The target is desulfoferrodoxin from Methanomicrobiaceae: MTGMPVLYKCDKCGKVIMITSSGEGKLVCCDQDMRLLEAKTADFKNEKHVPIIEKSAGGIKVTVGSIIHPMTEEHHIEWIAVVDGDKFMAKCLKPGDEPVAEFPISNTNVKAFEYCNIHEFWSNGK

The starting antibody Fv, numbered sequentially along its heavy (H:) and light (L:) chains, is: VH: EVQLVQSGAEVKKPGSSVKVSCKASGGTANQYTDSWVRQAPGQGLEWMGVIIPSWDETNYAQKFQGRVTITADESTSTAYMELSSLRSEDTAVYYCAREEYIFGTRKRIIYWGQGTLVTVSS VL: NFMLTQPHSVSESPGKTVTISCTRSSGSVGYNYFQWYQQRPGSAPTTVIYDNNKRPSGVPDRFSGSIDSSSNSASLTISGLKTEDEADYYCQSVDKNKIFKVFGGGTKLTVL

The two are predicted to dock like this:
């Protein structure tokens, strides 16, 4: 996986899937077509959803966002991911975690992604 | 360890508004939510809405949309619930409930206030 | 949305075990956590189970919670029943987006 993750969502049950190998078929869940998720890159209030990358002692640190995102049951980040060349790495998060992930890579100019249970799929646009 | 103390009982006339407060003491949470739940006499618990104070984010049950306003003051650790256009069927005990989140623990701790009786009588 | 259905009342003798069910009308119980609250007459609710099966500090280990995917239900089990356990019990869960909380109708537990 060398680019943007391809995600589909069922609007009836909330299931989200990632395509790891492409195919021509339709994705159907709960008797309806699944919706392709487009990663958002614009910040609603400048600081909220766009993943922020910083260098850390062990590699890079990705934070959502410059105003720390809620991590309550009602509103939280479900995962943070990065793509660096042919590497895809993710950290799954739950309510009560910090909205932060560290990855053991030295390149700070990578694609970063996050999924919010309310506002869905976001990217740093790289 | 967290104690939620609510404002005192109120008697209101139909058509008026009530604002109930809920002050927390003793918490160390990184983030929290405050929900409001009511209980009419002899009835069960009914969820009204929630606030996430860190983002000033509210969500209301559809039944109360347009009549309820939930606010918070993080500096005093106090949440408020205001219900307008009161009717006799709004007579109930109103509870605040706080869910606390402490980063690194994944514990979810749910505290309840003592309740505030609101009586709406003509 | 969905409903949580509880029996109106249950009764059992001191020392015995009681199980209170909470059936979710739609959506799988495996996706959204259940809480259980105890309410003694004239008192505010207190939390006895959170996140399906976890006990808050101070809640005796004779209180336990579980979920069952086949019946799409949550259950509260109280073993070694004591007269002080006589109360109303409410289950609670959330909608698929984890925003709207829903309570069951409540179950009155009588200890004979």

Nothing here is measured: every structure and every effect on binding is a model's prediction.

Round 1 changes H:Thr33→Leu and H:Phe103→Asn. Bearing both, the binder is predicted to bind far less strongly than the starting design, our first template. H:Thr33 originally rests against the target's Thr72, and H:Phe103 against Asp97 and Glu98 (residues without a prefix are always the target's). The variant cannot be placed reliably, and neither change can be blamed alone.

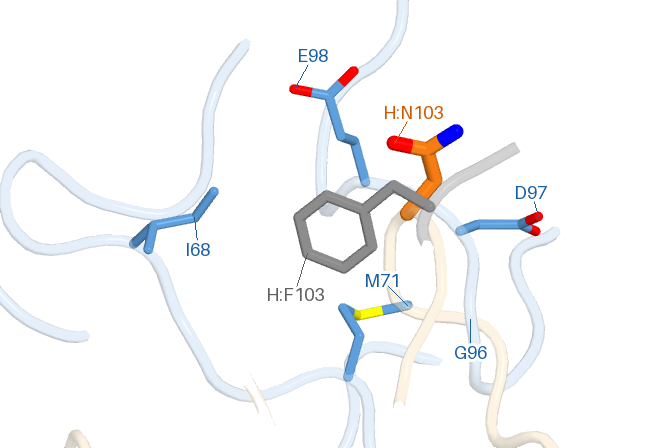
H:Phe103→Asn overlaid on the earlier pose, with the old side chain gray, the new one orange, and target residues including Asp97 and Glu98 blue. The close-ups each come from a single predicted structure, whose polar contacts are dashed; the discussion ignores those that don't recur across predictions.

In round 2, the H:Ser54→Leu and H:Tyr101→Ile variant, modelled with the target, is seemingly a much weaker binder. H:Ser54 only grazes Pro70, whereas H:Tyr101 lies against Thr72, Pro95 and Gly96 and hydrogen-bonds to the Glu73 backbone. Losing tyrosine's ring and hydroxyl is a plausible cause, but no dependable pose emerges to check it.

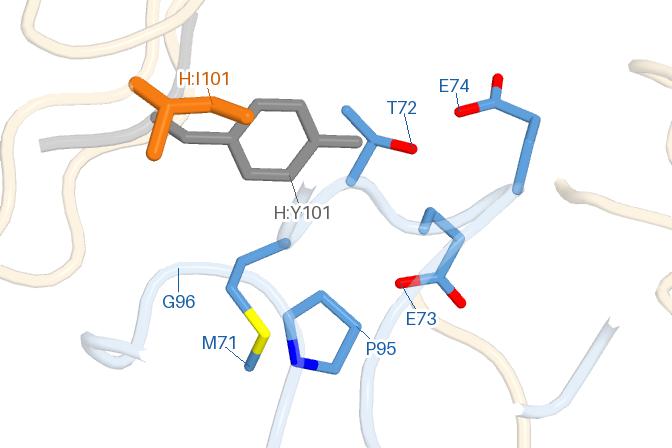
H:Tyr101→Ile beside target Thr72, Glu73, Pro95 and Gly96.

Round 3 tries H:Arg108→Gln, which in this model appears to leave binding about the same. The salt bridge to Glu73 disappears, but the pose also shifts and the acidic H:Glu99 no longer sits near Glu73. A lost attraction and a relieved repulsion may cancel out. The template stays.

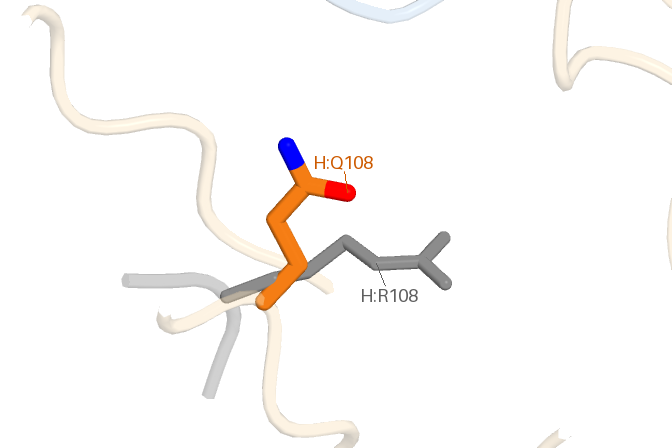
H:Arg108→Gln, with the old binder overlaid on the new pose.

With L:Tyr33→Arg in place in round 4, the binder is predicted to outperform the template, and replaces it. This CDR-L1 tyrosine only brushes Glu73, while the arginine sits near the similarly positive Lys94, which hardly explains a gain. The benefit may be indirect, since H:Val50 now meets Glu74 and H:Phe103 reaches Ile68.

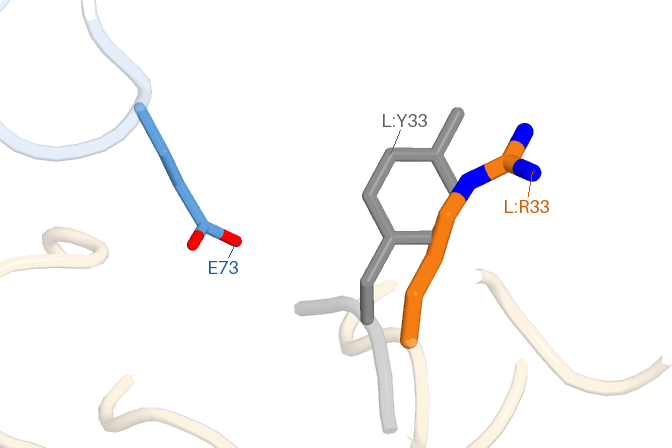
L:Tyr33→Arg beside target Glu73.

Per the model, round 5's H:Tyr101→His probably lowers affinity. Histidine keeps the Thr72 contact but loses Pro95 and the hydrogen bond to the Glu73 backbone. A smaller ring apparently cannot span what tyrosine covers from this CDR-H3 position.

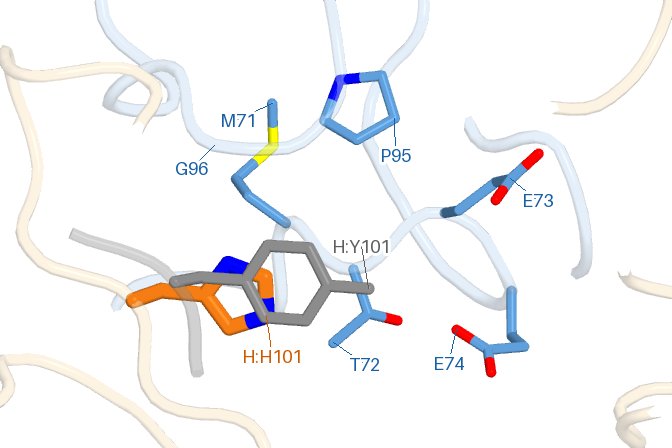
H:Tyr101→His among target Thr72, Glu73 and Pro95.

Bearing H:Arg106→Lys and L:Lys101→Leu, the round 6 binder is expected to bind less strongly. H:Arg106 leans on Lys94 and forms a salt bridge with Asp97; lysine, despite its matching charge, holds neither. The light-chain leucine gives up a salt bridge to Glu74 and only skims that residue. Either lost charge pair could account for the decline.

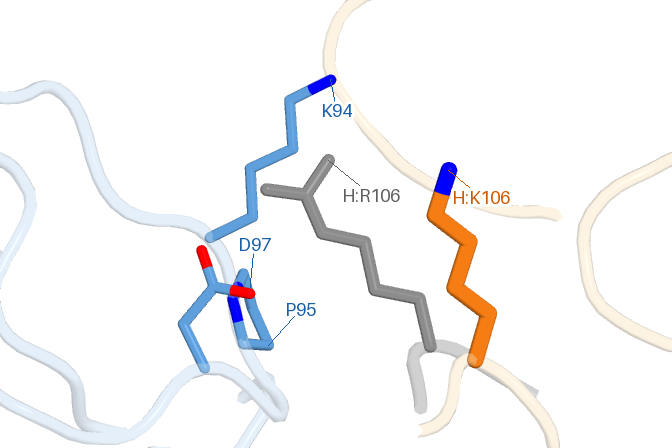
H:Arg106→Lys near target Lys94, Pro95 and Asp97.

Round 7's H:Gln31→Gly and H:Ile52→Arg variant is, as modelled, a far weaker binder. In the template, H:Gln31 hydrogen-bonds to the backbone of His69 and Met71, and H:Ile52 nestles against Pro70 and His75. Glycine has no side chain to make those bonds, and arginine brings a long, charged group to a ring-lined spot. Both could hurt, though the model settles on no trustworthy pose.

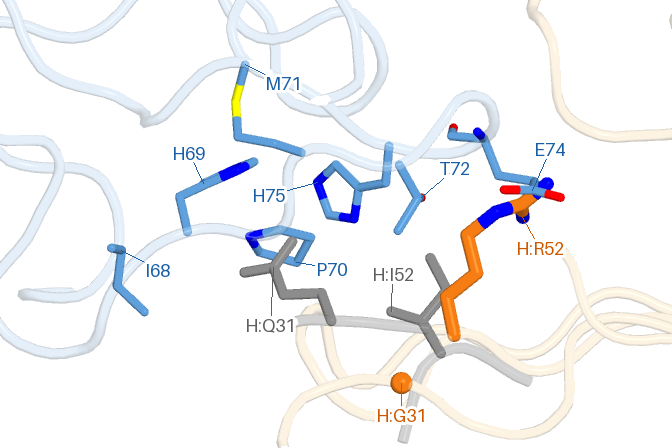
H:Gln31→Gly and H:Ile52→Arg overlaid on the earlier pose, near target His69, Pro70, Met71 and His75.

In this model, round 8's H:Gly104→Ala appears to leave the binder worse at binding. The glycine makes a backbone-to-backbone hydrogen bond with Gly96, while alanine has no lasting contact. Glycine permits backbone shapes that other residues resist, so even a methyl group may disturb this part of CDR-H3.

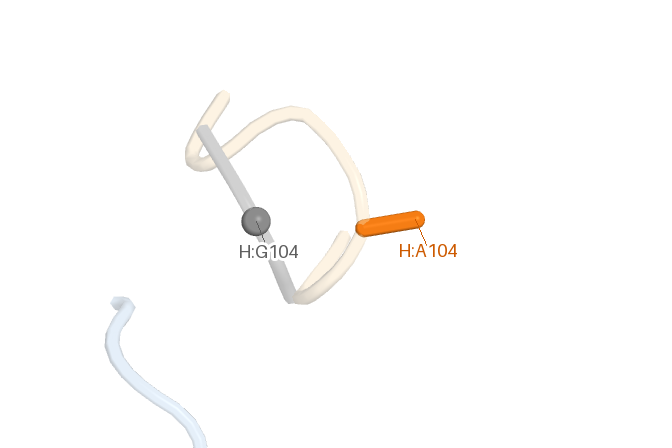
A close view of H:Gly104→Ala.

With H:Phe103→Thr in place in round 9, the binder is computed to underperform the template. Phenylalanine spreads across Ile68, Asp97 and Glu98, but threonine reaches only Glu98, and H:Gln31 also loses its bond to His69. The site seems to need a broad side chain more than a polar one, despite its acidic residues.

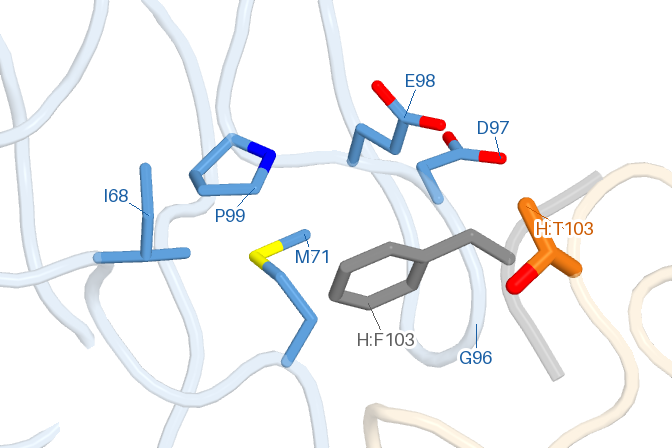
H:Phe103→Thr facing target Ile68, Asp97 and Glu98.

Round 10 pairs H:Ser54→Arg with H:Gly104→Arg, which per the model probably lowers affinity. Neither arginine finds a stable partner, and the Gly96 hydrogen bond goes again. CDR-H2 loosens too, with H:Ile52 leaving Pro70 and H:Trp55 losing Ile68 and His75. This fits a preference for glycine at H:104, although H:54 may contribute.

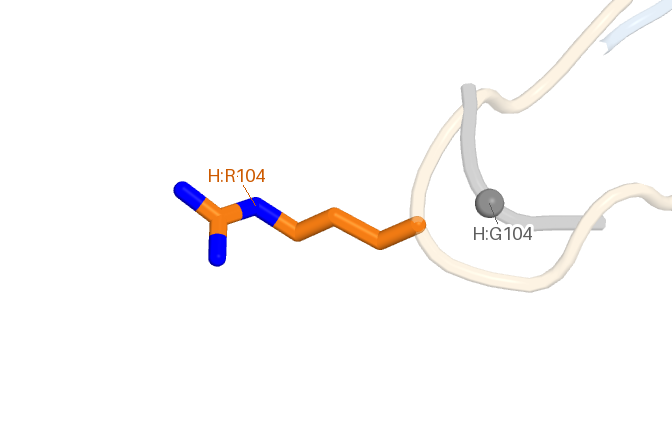
A close view of H:Gly104→Arg.

Bearing H:Glu99→Val and L:Val94→His, the round 11 binder is predicted to bind more strongly and becomes the template. H:Glu99 places a negative charge close to Glu73 and Glu74; valine removes it without making a lasting contact of its own. Histidine at L:94, like the valine before it, only brushes Glu73. Relief of repulsion is the likelier explanation, but neither change is tried alone.

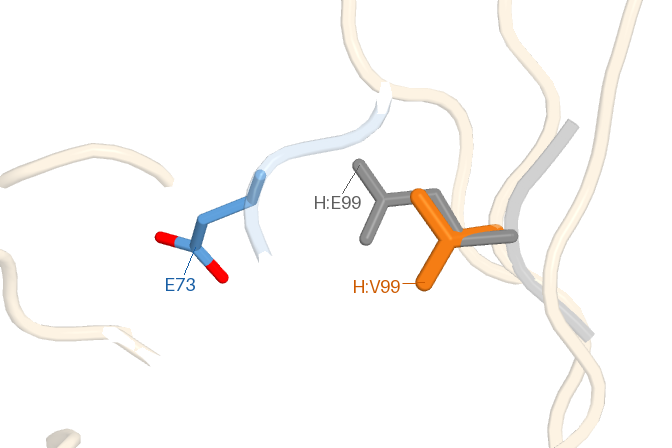
H:Glu99→Val near target Glu73.

In round 12, the H:Ile52→Arg and L:Lys98→Tyr variant, modelled in complex, is seemingly a much weaker binder. Tyrosine keeps the lysine's contact with Glu73. Arginine, however, trades packing against Pro70 for glancing contacts with Thr72, Glu74 and His75, while H:Trp55 and H:Glu57 stop pressing on His75. Both variants carrying this arginine fare badly, suggesting a poor fit, though each has a second change.

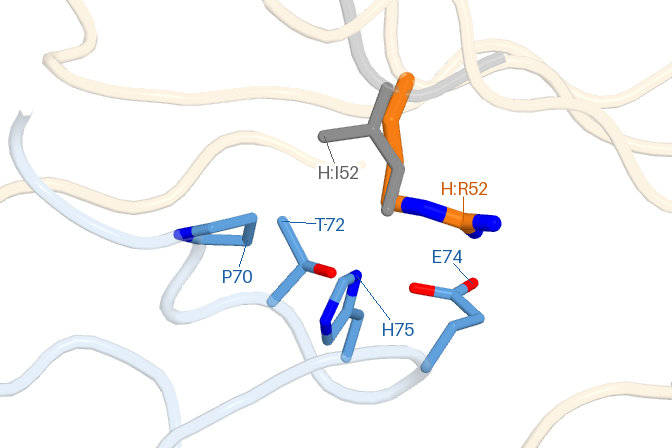
H:Ile52→Arg among target Pro70, Thr72, Glu74 and His75.

Round 13 brings L:Asn32→Thr and L:Ile99→Met, which in this model appear to improve binding, and both join the template. Neither residue at L:32 holds on to the target. At L:99, the longer, more flexible methionine keeps the Ile118 contact and adds Glu74, while nearby L:His94 gains a hydrogen bond to Glu73. A snugger CDR-L3 may explain the pair's gain.

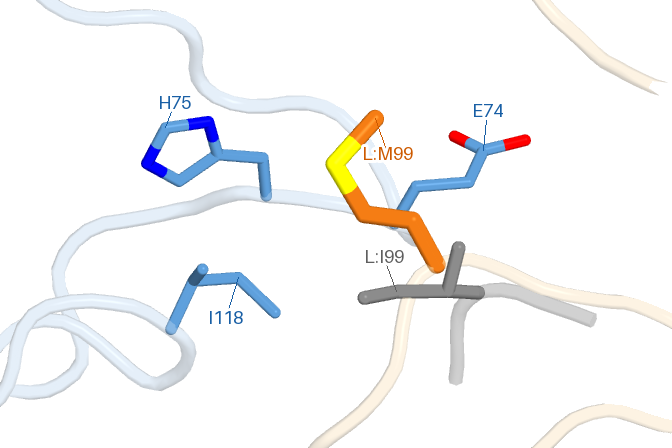
L:Ile99→Met beside target Glu74, His75 and Ile118.

With H:Tyr101→Met and H:Thr105→Arg in place in round 14, the binder is predicted to fall far below the template. Methionine still touches Thr72 and Pro95 but loses Gly96 and the bond to the Glu73 backbone. H:105 has no firm contact before or after. Hydrophobic bulk seems an incomplete substitute for tyrosine, although the added arginine cannot be cleared.

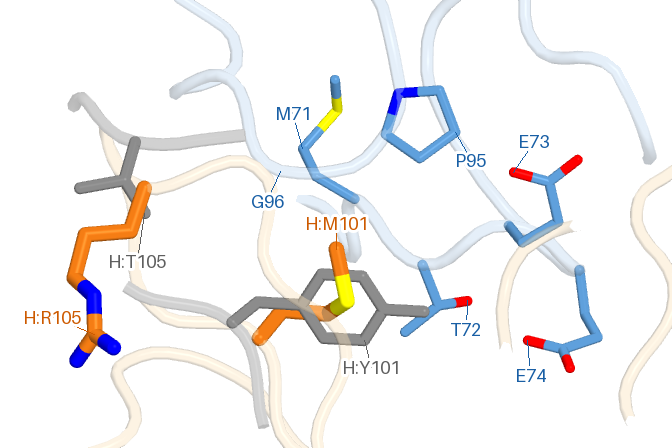
H:Tyr101→Met and H:Thr105→Arg with target Thr72, Glu73, Pro95 and Gly96.

Per the model, round 15's H:Thr33→Asn and H:Arg106→Ala probably lower affinity sharply. Alanine cannot reproduce the arginine's salt bridge to Asp97, and asparagine may sit less well against Thr72 than threonine does. These remain inferences, since the variant has no reliable pose.

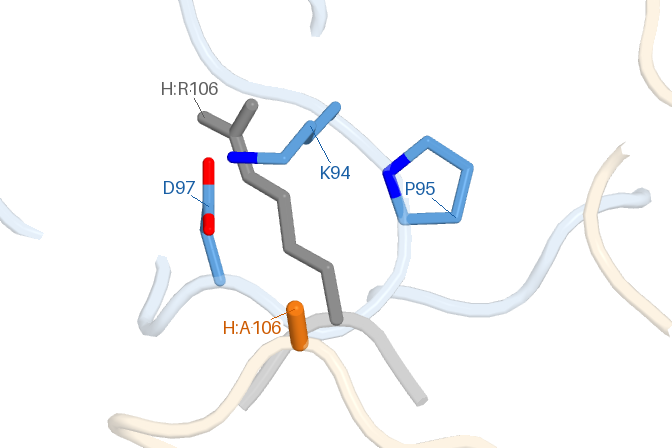
H:Arg106→Ala near target Lys94, Pro95 and Asp97.

Bearing L:Lys96→Thr and L:Asn97→Leu, the round 16 binder is expected to bind less strongly. The original CDR-L3 pair makes hydrogen bonds to Gly14 and Asn117. Threonine merely grazes Asn117, and leucine settles against Cys13 and Gly14. The new packing apparently does not repay the lost bonds.

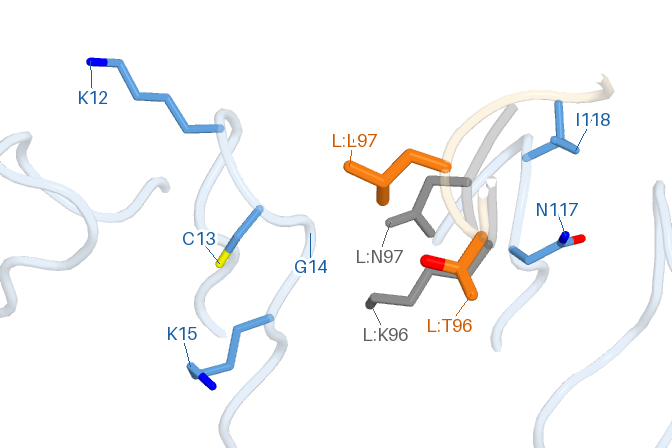
L:Lys96→Thr and L:Asn97→Leu near target Cys13, Gly14 and Asn117.

The best design is the round 13 template, carrying H:Glu99→Val, L:Asn32→Thr, L:Tyr33→Arg, L:Val94→His and L:Ile99→Met. It is predicted to bind far better than the start, with moderate confidence in the modelled interface.

Its sequence is: VH: EVQLVQSGAEVKKPGSSVKVSCKASGGTANQYTDSWVRQAPGQGLEWMGVIIPSWDETNYAQKFQGRVTITADESTSTAYMELSSLRSEDTAVYYCARVEYIFGTRKRIIYWGQGTLVTVSS VL: NFMLTQPHSVSESPGKTVTISCTRSSGSVGYTRFQWYQQRPGSAPTTVIYDNNKRPSGVPDRFSGSIDSSSNSASLTISGLKTEDEADYYCQSHDKNKMFKVFGGGTKLTVL

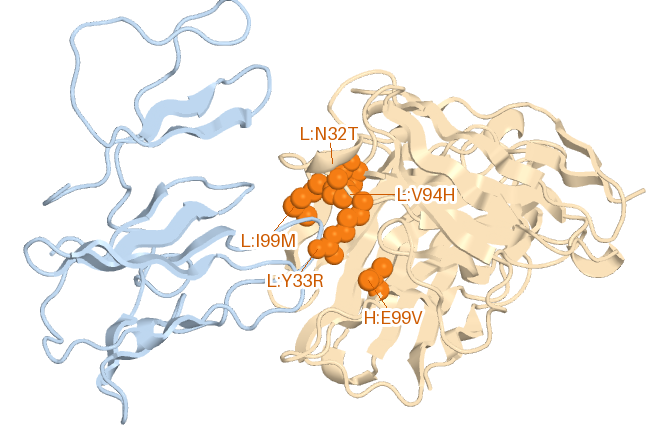
The whole final complex, with the target pale blue, the binder pale orange and the changed side chains as orange spheres.

The predictions favor a binder that grips the target's Ile68–His75 and Lys94–Glu98 loops. In CDR-H3, that means tyrosine at H:101 for packing and hydrogen bonding, a broad aromatic at H:103, glycine at H:104 and probably arginine at H:106. H:Gln31, H:Thr33, H:Ile52, H:Trp55 and H:Glu57 surround the stretch from Pro70 to His75 and look worth keeping, though none is changed alone.

Near Glu73 and Glu74, the predictions favor a neutral residue at H:99 and partners such as L:Lys101, L:His94 and L:Met99, with polar residues at L:96 and L:97 to reach Gly14 and Asn117. These preferences all rest on paired changes. Not every salt bridge counts equally, as the one from H:Arg108 seems dispensable. What the predictions suggest avoiding is an acid facing the target's glutamates, smaller replacements for the CDR-H3 aromatics, arginine at H:52, and hydrophobic swaps that give up hydrogen bonds.